# Mutating a minibinder against a stress-response A/B barrel protein

The target is a stress-response A/B barrel domain-containing protein from Actinomycetes, possibly just one domain of it.

Target sequence: MTVHMGMLTLVETSTLADRESIRDGLEALVGVVPGLEKADVHFDLGLKDGNAALVFAMTFDSEESWRGYGAHPAHVAVIQERIAPVLASKSFVQIDGPLA

Starting 94-residue minibinder: SLRDALKEPLRRLIERIERSGSRDIEKLRAARSAYNFIEEVEDFGYSDKIIYEIAKSALEKFKELSKDEKDKKILSLYEQSMKVLEELIKEVKQ

Predicted complex (target, then binder):
Amino acid sequence: MTVHMGMLTLVETSTLADRESIRDGLEALVGVVPGLEKADVHFDLGLKDGNAALVFAMTFDSEESWRGYGAHPAHVAVIQERIAPVLASKSFVQIDGPLA
Amino acid sequence: SLRDALKEPLRRLIERIERSGSRDIEKLRAARSAYNFIEEVEDFGYSDKIIYEIAKSALEKFKELSKDEKDKKILSLYEQSMKVLEELIKEVKQ
């Protein structure tokens, strides 16, 4: 299993609705993107200024499935419609899964 | 590359609109979408078809949004960005 994990920092003008839209879009990819088994998305608690807005963990059955995810049309739509308009910065990692 | 040539005018466009009195959210989101599109192409290796469709959509959006823009520096940045988008569309259309 391969977990693609990331933190997204959103622009200061972004809202809770923007975060919810991103979460809903990422979660909806399960059952659409081949080999994507789980989508875990959590919002930052706001305990410290400068934190990322949310963290996600997308669990794939294989590295090959993760490689197909990047340019999959449904994923591209989530990026372009929900993330790109409000994204300030991002940080990604791919690790062995599953997460505990 | 044409994608690298697009980054600077888009960055300046975002900064200029952010500092403007209007601070137009629709213009900011469209400019950020275009800027972040470049980063996603590099990260995920989009097909020419996807690049064409996204670049064409960005170009059409910038044409619409720039029609009511009165700031000459912002208009110049729109024109620079749209010119590079037109060249990118031609590159990937073939």

The target's site spans loop residues Val11 to Thr13 and Ala84 to Leu87, helical Asp18 and Gly70 to Gln80, and strand residues including Lys90 and Phe92. The binder meets it mainly with helix 2, the following loop and helix 3.

All structures and changes in binding here are predicted, not measured. Mutations are always in the binder, and each mutant is made from and compared with the parent, the best design so far.

## Mutant 1

Problem: Binder Arg29 forms a salt bridge with target Asp18, Ser33 lies against Ala84 and Pro85, and Glu40 and Asp43 pair with Lys90. What does R29L/S33H/E40Q/D43Q do?

Solution: Predicted affinity is far lower, and no reliable pose emerges. Removing the charges behind three salt bridges at once is a plausible cause.

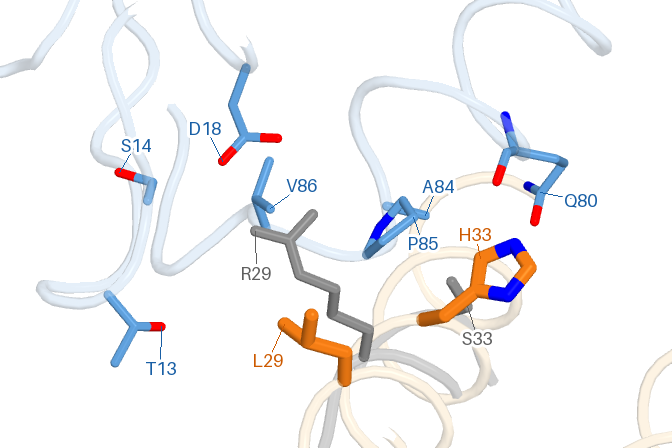
R29L and S33H laid onto the parent's pose near target Asp18, Ala84 and Pro85, with old side chains gray, new ones orange and target residues blue. Each close-up shows one of several predicted models, with close polar atoms joined by dashes; the text counts only contacts that most of the models share.

## Mutant 2

Problem: Arg29 also rests on target Pro85, and Glu40 on target Ile79. How does R29L/E40W fare?

Solution: Computed binding goes down sharply, leaving the placement uncertain. Leucine cannot pair with target Asp18, and tryptophan may be too large for position 40.

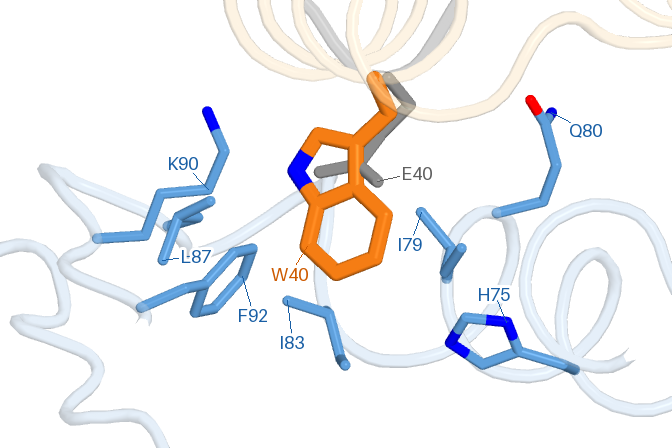
E40W near target Ile79, Gln80 and Lys90.

## Mutant 3

Problem: Asn36 hydrogen-bonds to the backbone of target Ala84 and Leu87, while Tyr46 touches target Ala71 and Val76. What follows from N36F/Y46M?

Solution: It comes out far behind in the prediction, without a dependable pose. Phenylalanine cannot make the amide's hydrogen bonds, and methionine lacks a flat packing face; either could matter.

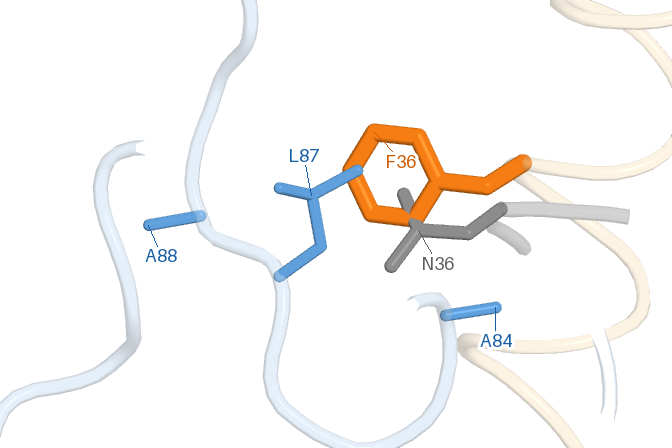
N36F beside target Ala84 and Leu87.

## Mutant 4

Problem: Binder Glu18, in helix 1, has no steady contact, and Glu39 grazes target Lys90. What is the effect of E18R/E39D?

Solution: Predicted affinity is higher, making this the parent. Arg18 brushes target Glu12, while Asp39 makes no steady contact. Binder Glu40 trades its Lys90 salt bridge for a hydrogen bond to Gln80, and Phe44 reaches target Phe92. Less repulsion near Glu12 might help, but the contacts give no clear explanation.

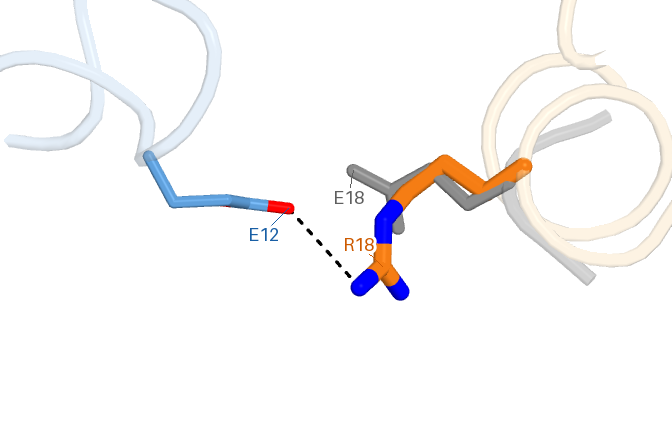
E18R near target Glu12.

## Mutant 5

Problem: Arg32 leans on target Val11, and Asn36 holds the backbone of target Ala84 and Leu87. How does R32Y/N36W compare?

Solution: It scores far below the parent, with no trustworthy pose. Suspicion falls on a second bulky replacement for Asn36, though neither mutation is isolated.

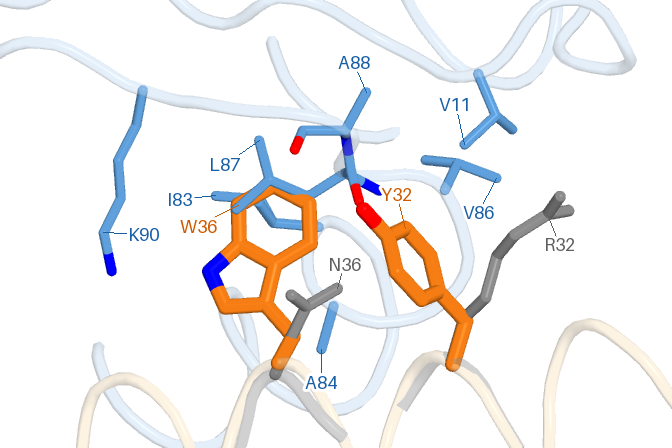
N36W and R32Y laid onto the parent's pose near target Val11, Ala84 and Leu87.

## Mutant 6

Problem: Arg29 pairs with target Asp18, and Ile54, in helix 3, touches target Gln80. What happens with R29K/I54N?

Solution: The pair is predicted to be strongly deleterious. Yet Lys29 keeps the salt bridge, Asn54 keeps its contact, and binder Phe37 now packs against Gln80 too. These contacts do not explain the loss.

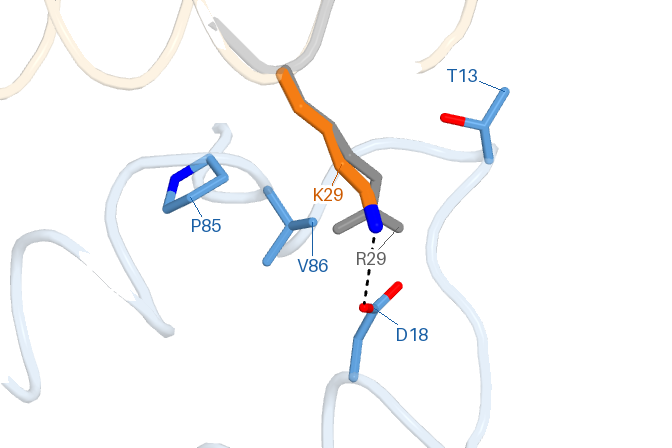
R29K near target Asp18 and Pro85.

## Mutant 7

Problem: Arg29 meets target Asp18 and Pro85, while Phe37 only skims target Gln80. What about R29K/F37Y?

Solution: Computed binding drops steeply, and the pose is uncertain. Both lysine mutants lose, suggesting that arginine's broad guanidinium group offers more than charge, although their accompanying mutations could be responsible.

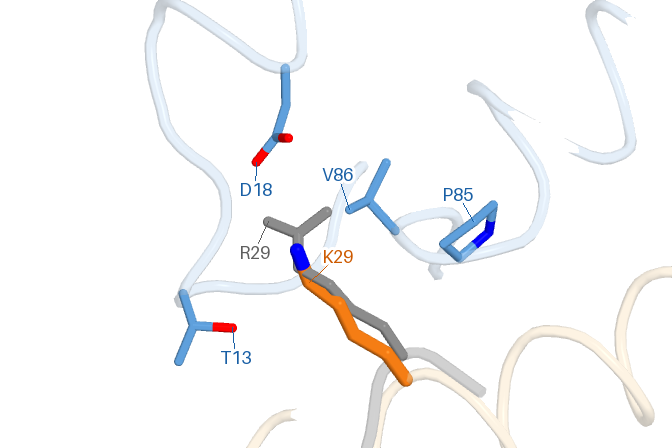
R29K with target Thr13, Asp18 and Pro85.

## Mutant 8

Problem: Arg32 contacts target Val11, and the loop residue Tyr46 now rests only on target Val76. What does R32L/Y46W change?

Solution: It comes out ahead in the prediction and becomes the parent. Leu32 covers target Val11 and Pro85. Trp46 hydrogen-bonds to the target's Gly70 backbone and spreads over Ala71, Val76, Ile79 and Gln80. Binder Leu28 reaches Thr13, while Glu40 loses its hydrogen bond. Both new side chains probably bury more nonpolar surface.

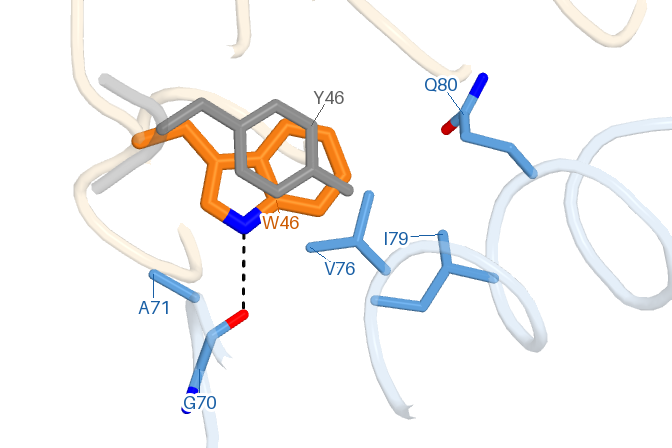
Y46W among target Gly70, Ala71, Val76, Ile79 and Gln80.

## Mutant 9

Problem: Leu32 sits on target Val11 and Pro85, and Glu40 on target Ile79. Where does L32Y/E40A land?

Solution: Computed binding goes up, and both mutations are kept. Tyr32 retains both contacts, while Ala40 hardly reaches Ile79. Binder Arg18 and Asp39 gain salt bridges with target Glu12 and Lys90, Ser33 gains a backbone hydrogen bond with Ala84, and Leu28 leaves Thr13. Removing a charge beside nonpolar Ile79 may help. Tyrosine's acceptability here points to N36W as the trouble in mutant 5.

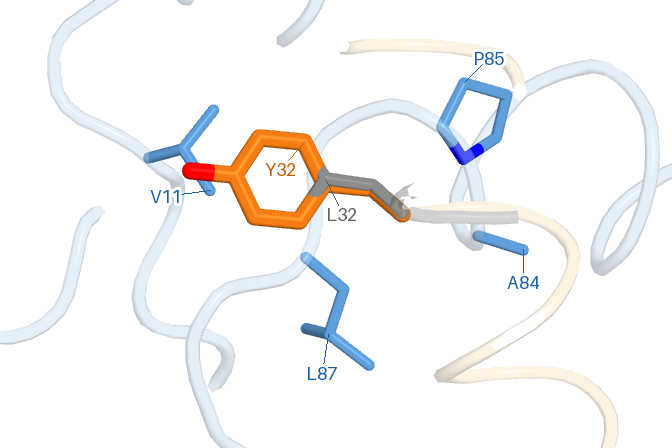
L32Y beside target Val11 and Pro85.

## Mutant 10

Problem: Arg29 pairs with target Asp18, and Ser33 nestles against target Ala84 and Pro85. What comes of R29G/S33L?

Solution: Predicted affinity is much lower, with no convincing pose. Glycine gives up the salt bridge and may weaken the helix, while leucine may crowd the target's loop.

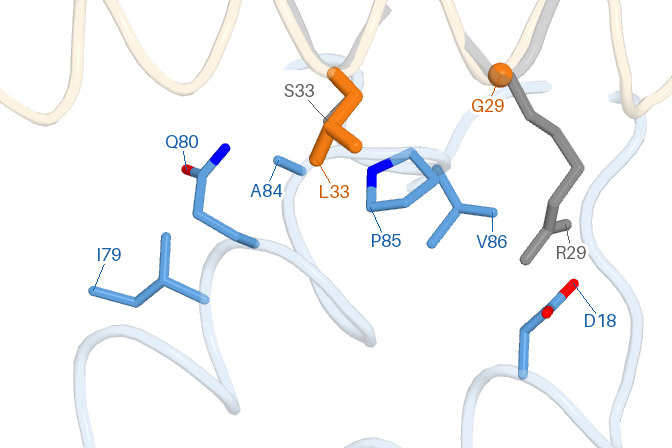
S33L and R29G laid onto the parent's pose near target Asp18, Ala84 and Pro85.

## Mutant 11

Problem: Arg29 and Tyr32 share target Pro85, also reaching Asp18 and Val11 respectively. How does R29A/Y32W do?

Solution: It scores well below the parent. Trp32 keeps its contacts and adds target Ala88, but Ala29 loses the salt bridge and scarcely meets Pro85. Binder Trp46 also leaves Gln80. Losing arginine probably outweighs the extra packing.

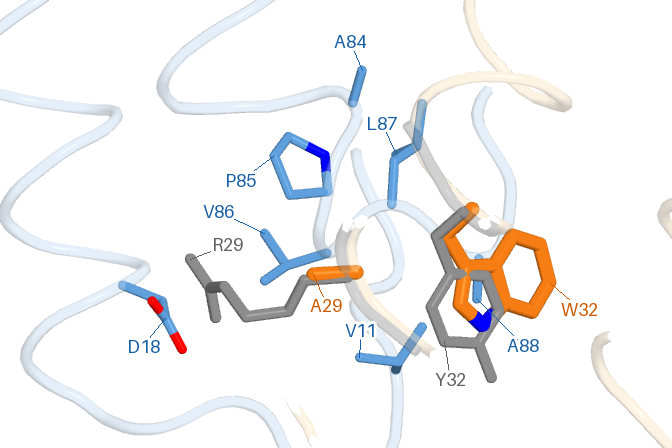
Y32W and R29A near target Val11, Asp18, Pro85 and Ala88.

## Mutant 12

Problem: Ile17 and Ser47 have no steady contacts, Ser33 adjoins target Ala84 and Pro85, and Phe37 grazes target Gln80. What does I17L/S33G/F37L/S47D do?

Solution: The set is predicted to be beneficial and is carried forward. Leu37 fits against target Ile79, Gln80 and Ala84. Gly33 makes only slight contact, and Leu17 and Asp47 none that lasts. Binder Ser57 now hydrogen-bonds to Gln80, which Trp46 and Ile54 no longer pack against. Leucine's fit is a plausible contributor, but credit cannot be divided.

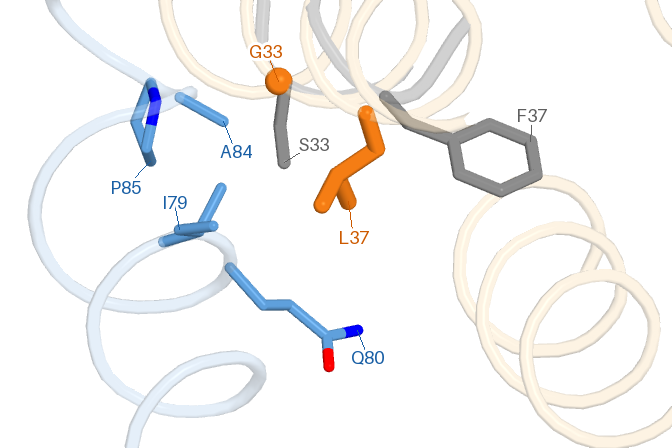
S33G and F37L facing target Ile79, Gln80, Ala84 and Pro85.

## Mutant 13

Problem: Ile25 rests on target Thr13, and Gly33 just brushes target Ala84 and Pro85. What is expected of I25F/G33I?

Solution: Computed binding goes down. Ile33 meets Pro85, but Phe25 loses Thr13. Also gone are the binder's Arg29 salt bridge, Ser57 hydrogen bond and Ile50 contact with target Val76. Bulk at position 33 may wedge the helix away.

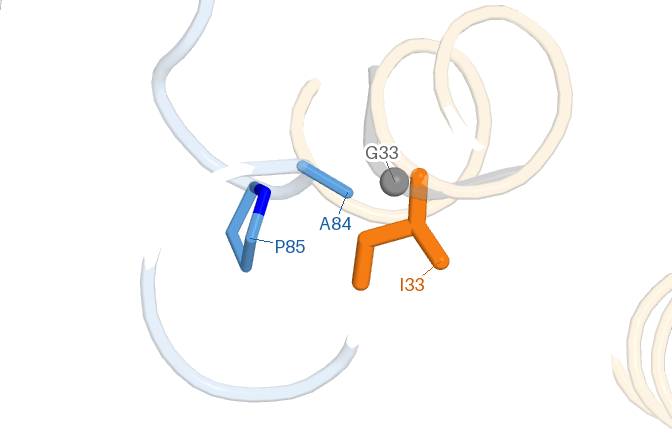
G33I beside target Ala84 and Pro85.

## Mutant 14

Problem: Arg23 skims target Glu12 and Thr13, Asp39 and Asp43 pair with target Lys90, and Trp46 bonds to target Gly70. How does R23K/D39P/D43M/W46Y fare?

Solution: It falls far behind in the prediction. Both salt bridges vanish, though Met43 still touches target Phe92. Tyr46 loses Gly70 and Ile79, and Lys23 has no steady contact. Binder Leu37 and Phe44 each lose a contact too, perhaps because proline distorts helix 2.

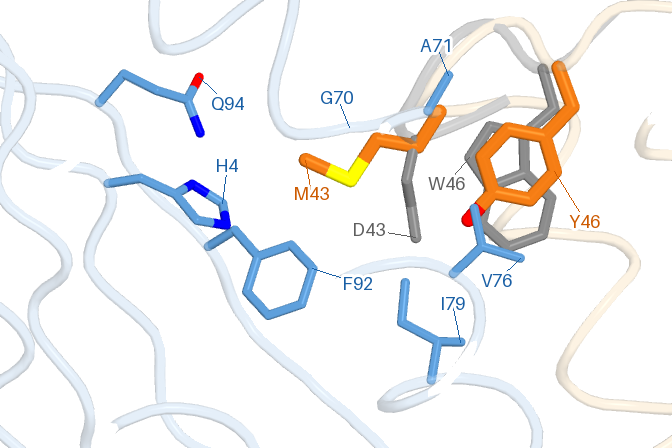
W46Y and D43M near target Gly70, Val76, Ile79 and Phe92.

## Mutant 15

Problem: Arg23 grazes the target, Arg29 pairs with its Asp18, Leu37 covers its Ile79, Gln80 and Ala84, and Ile50 its Ala71 and Val76. What about R23Y/R29Y/L37P/I50V?

Solution: The set is predicted to be highly deleterious, and no reliable pose results. A lost salt bridge and a mid-helix proline are both likely causes.

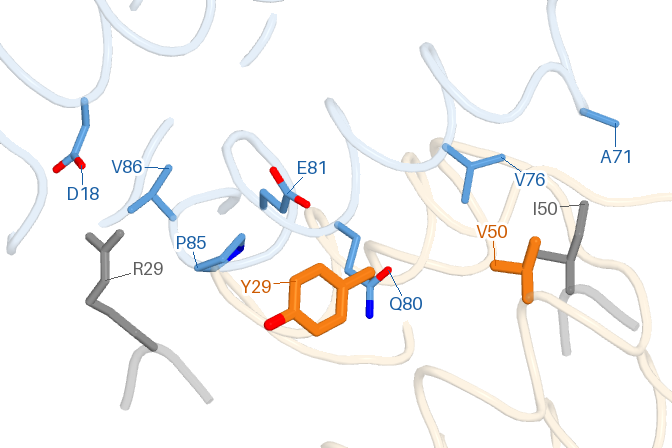
R29Y and I50V laid onto the parent's pose near target Asp18, Ala71 and Val76.

## Mutant 16

Problem: Leu37, Phe44 and Ile50 line the target's Gly70 to Ala84 stretch, and Asp39 pairs with target Lys90. What does L37K/D39R/F44Q/I50V give?

Solution: Predicted affinity is lower. Lys37 loses target Ile79, Gln44 loses His75 and Phe92, Val50 barely reaches Val76, and Arg39 has no steady partner. Thinner nonpolar packing and a positive charge near Lys90 probably both cost something.

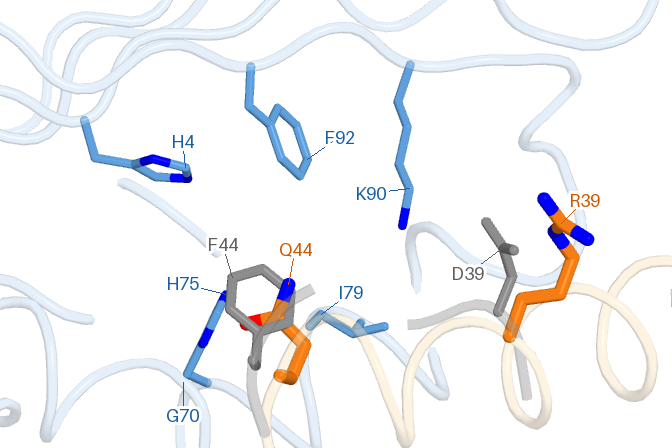
F44Q and D39R near target His75, Ile79, Lys90 and Phe92.

## Mutant 17

Problem: Gly21 has no steady contact, while Phe44 touches target Gly70, His75, Ile79 and Phe92. What is the effect of G21E/F44Y?

Solution: The pair is predicted to be neutral, so the parent stays. Glu21 finds no partner. Tyr44 gains a hydrogen bond to target His4 but loses Phe92, perhaps an even trade.

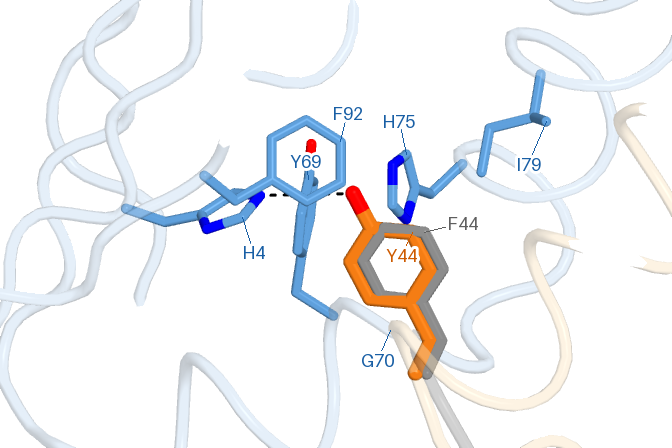
F44Y among target His4, His75, Ile79 and Phe92.

## Mutant 18

Problem: Asn36 hydrogen-bonds to the target's backbone at Ala84 and Leu87, and Trp46 at Gly70. How does N36V/W46Y compare?

Solution: It scores far below the parent, with an uncertain pose. Even compact valine does not appear to replace asparagine, suggesting that the hydrogen bonds matter, although giving up tryptophan may contribute.

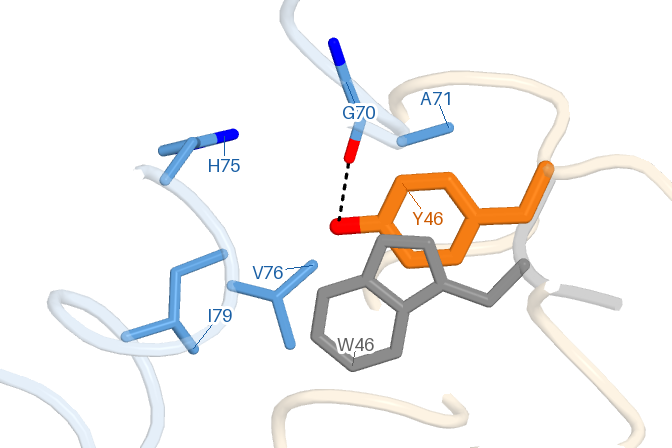
W46Y near target Gly70, Ala71, Val76 and Ile79.

## What this target wants from a binder

Mutant 12 is the best design, with a confidently modelled interface and predicted affinity far higher than the start. It carries I17L/E18R/R32Y/S33G/F37L/E39D/E40A/Y46W/S47D.

Final sequence: SLRDALKEPLRRLIERLRRSGSRDIEKLRAAYGAYNLIDAVEDFGWDDKIIYEIAKSALEKFKELSKDEKDKKILSLYEQSMKVLEELIKEVKQ

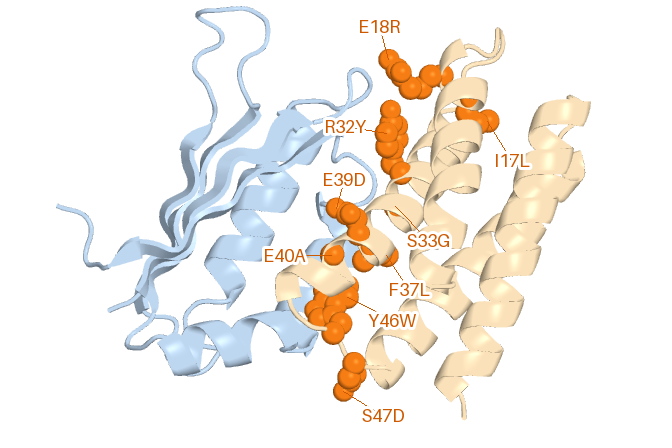
The final complex, with the target pale blue, the binder pale orange and side chains that differ from the start as orange spheres.

No mutation is tested alone, so these preferences are inferences. The predictions favor two polar anchors on the binder: Arg29 for target Asp18, and Asn36 for the backbone of target Ala84 and Leu87. Every mutant replacing either is predicted to bind much more weakly. Aspartates at 39 and 43 complement target Lys90.

They also favor broad nonpolar packing: tyrosine or leucine at 32 over target Val11 and Pro85, Leu37 against target Ile79 and Ala84, and phenylalanine or tyrosine at 44. Binder Trp46 combines packing with a hydrogen bond to target Gly70. Around the edges, binder Ile25, Ile50 and Ser57 meet target Thr13, Val76 and Gln80 respectively.

The predictions argue against bulky side chains at binder positions 33 and 40, proline within helix 2, and polar replacements for Leu37 and Phe44.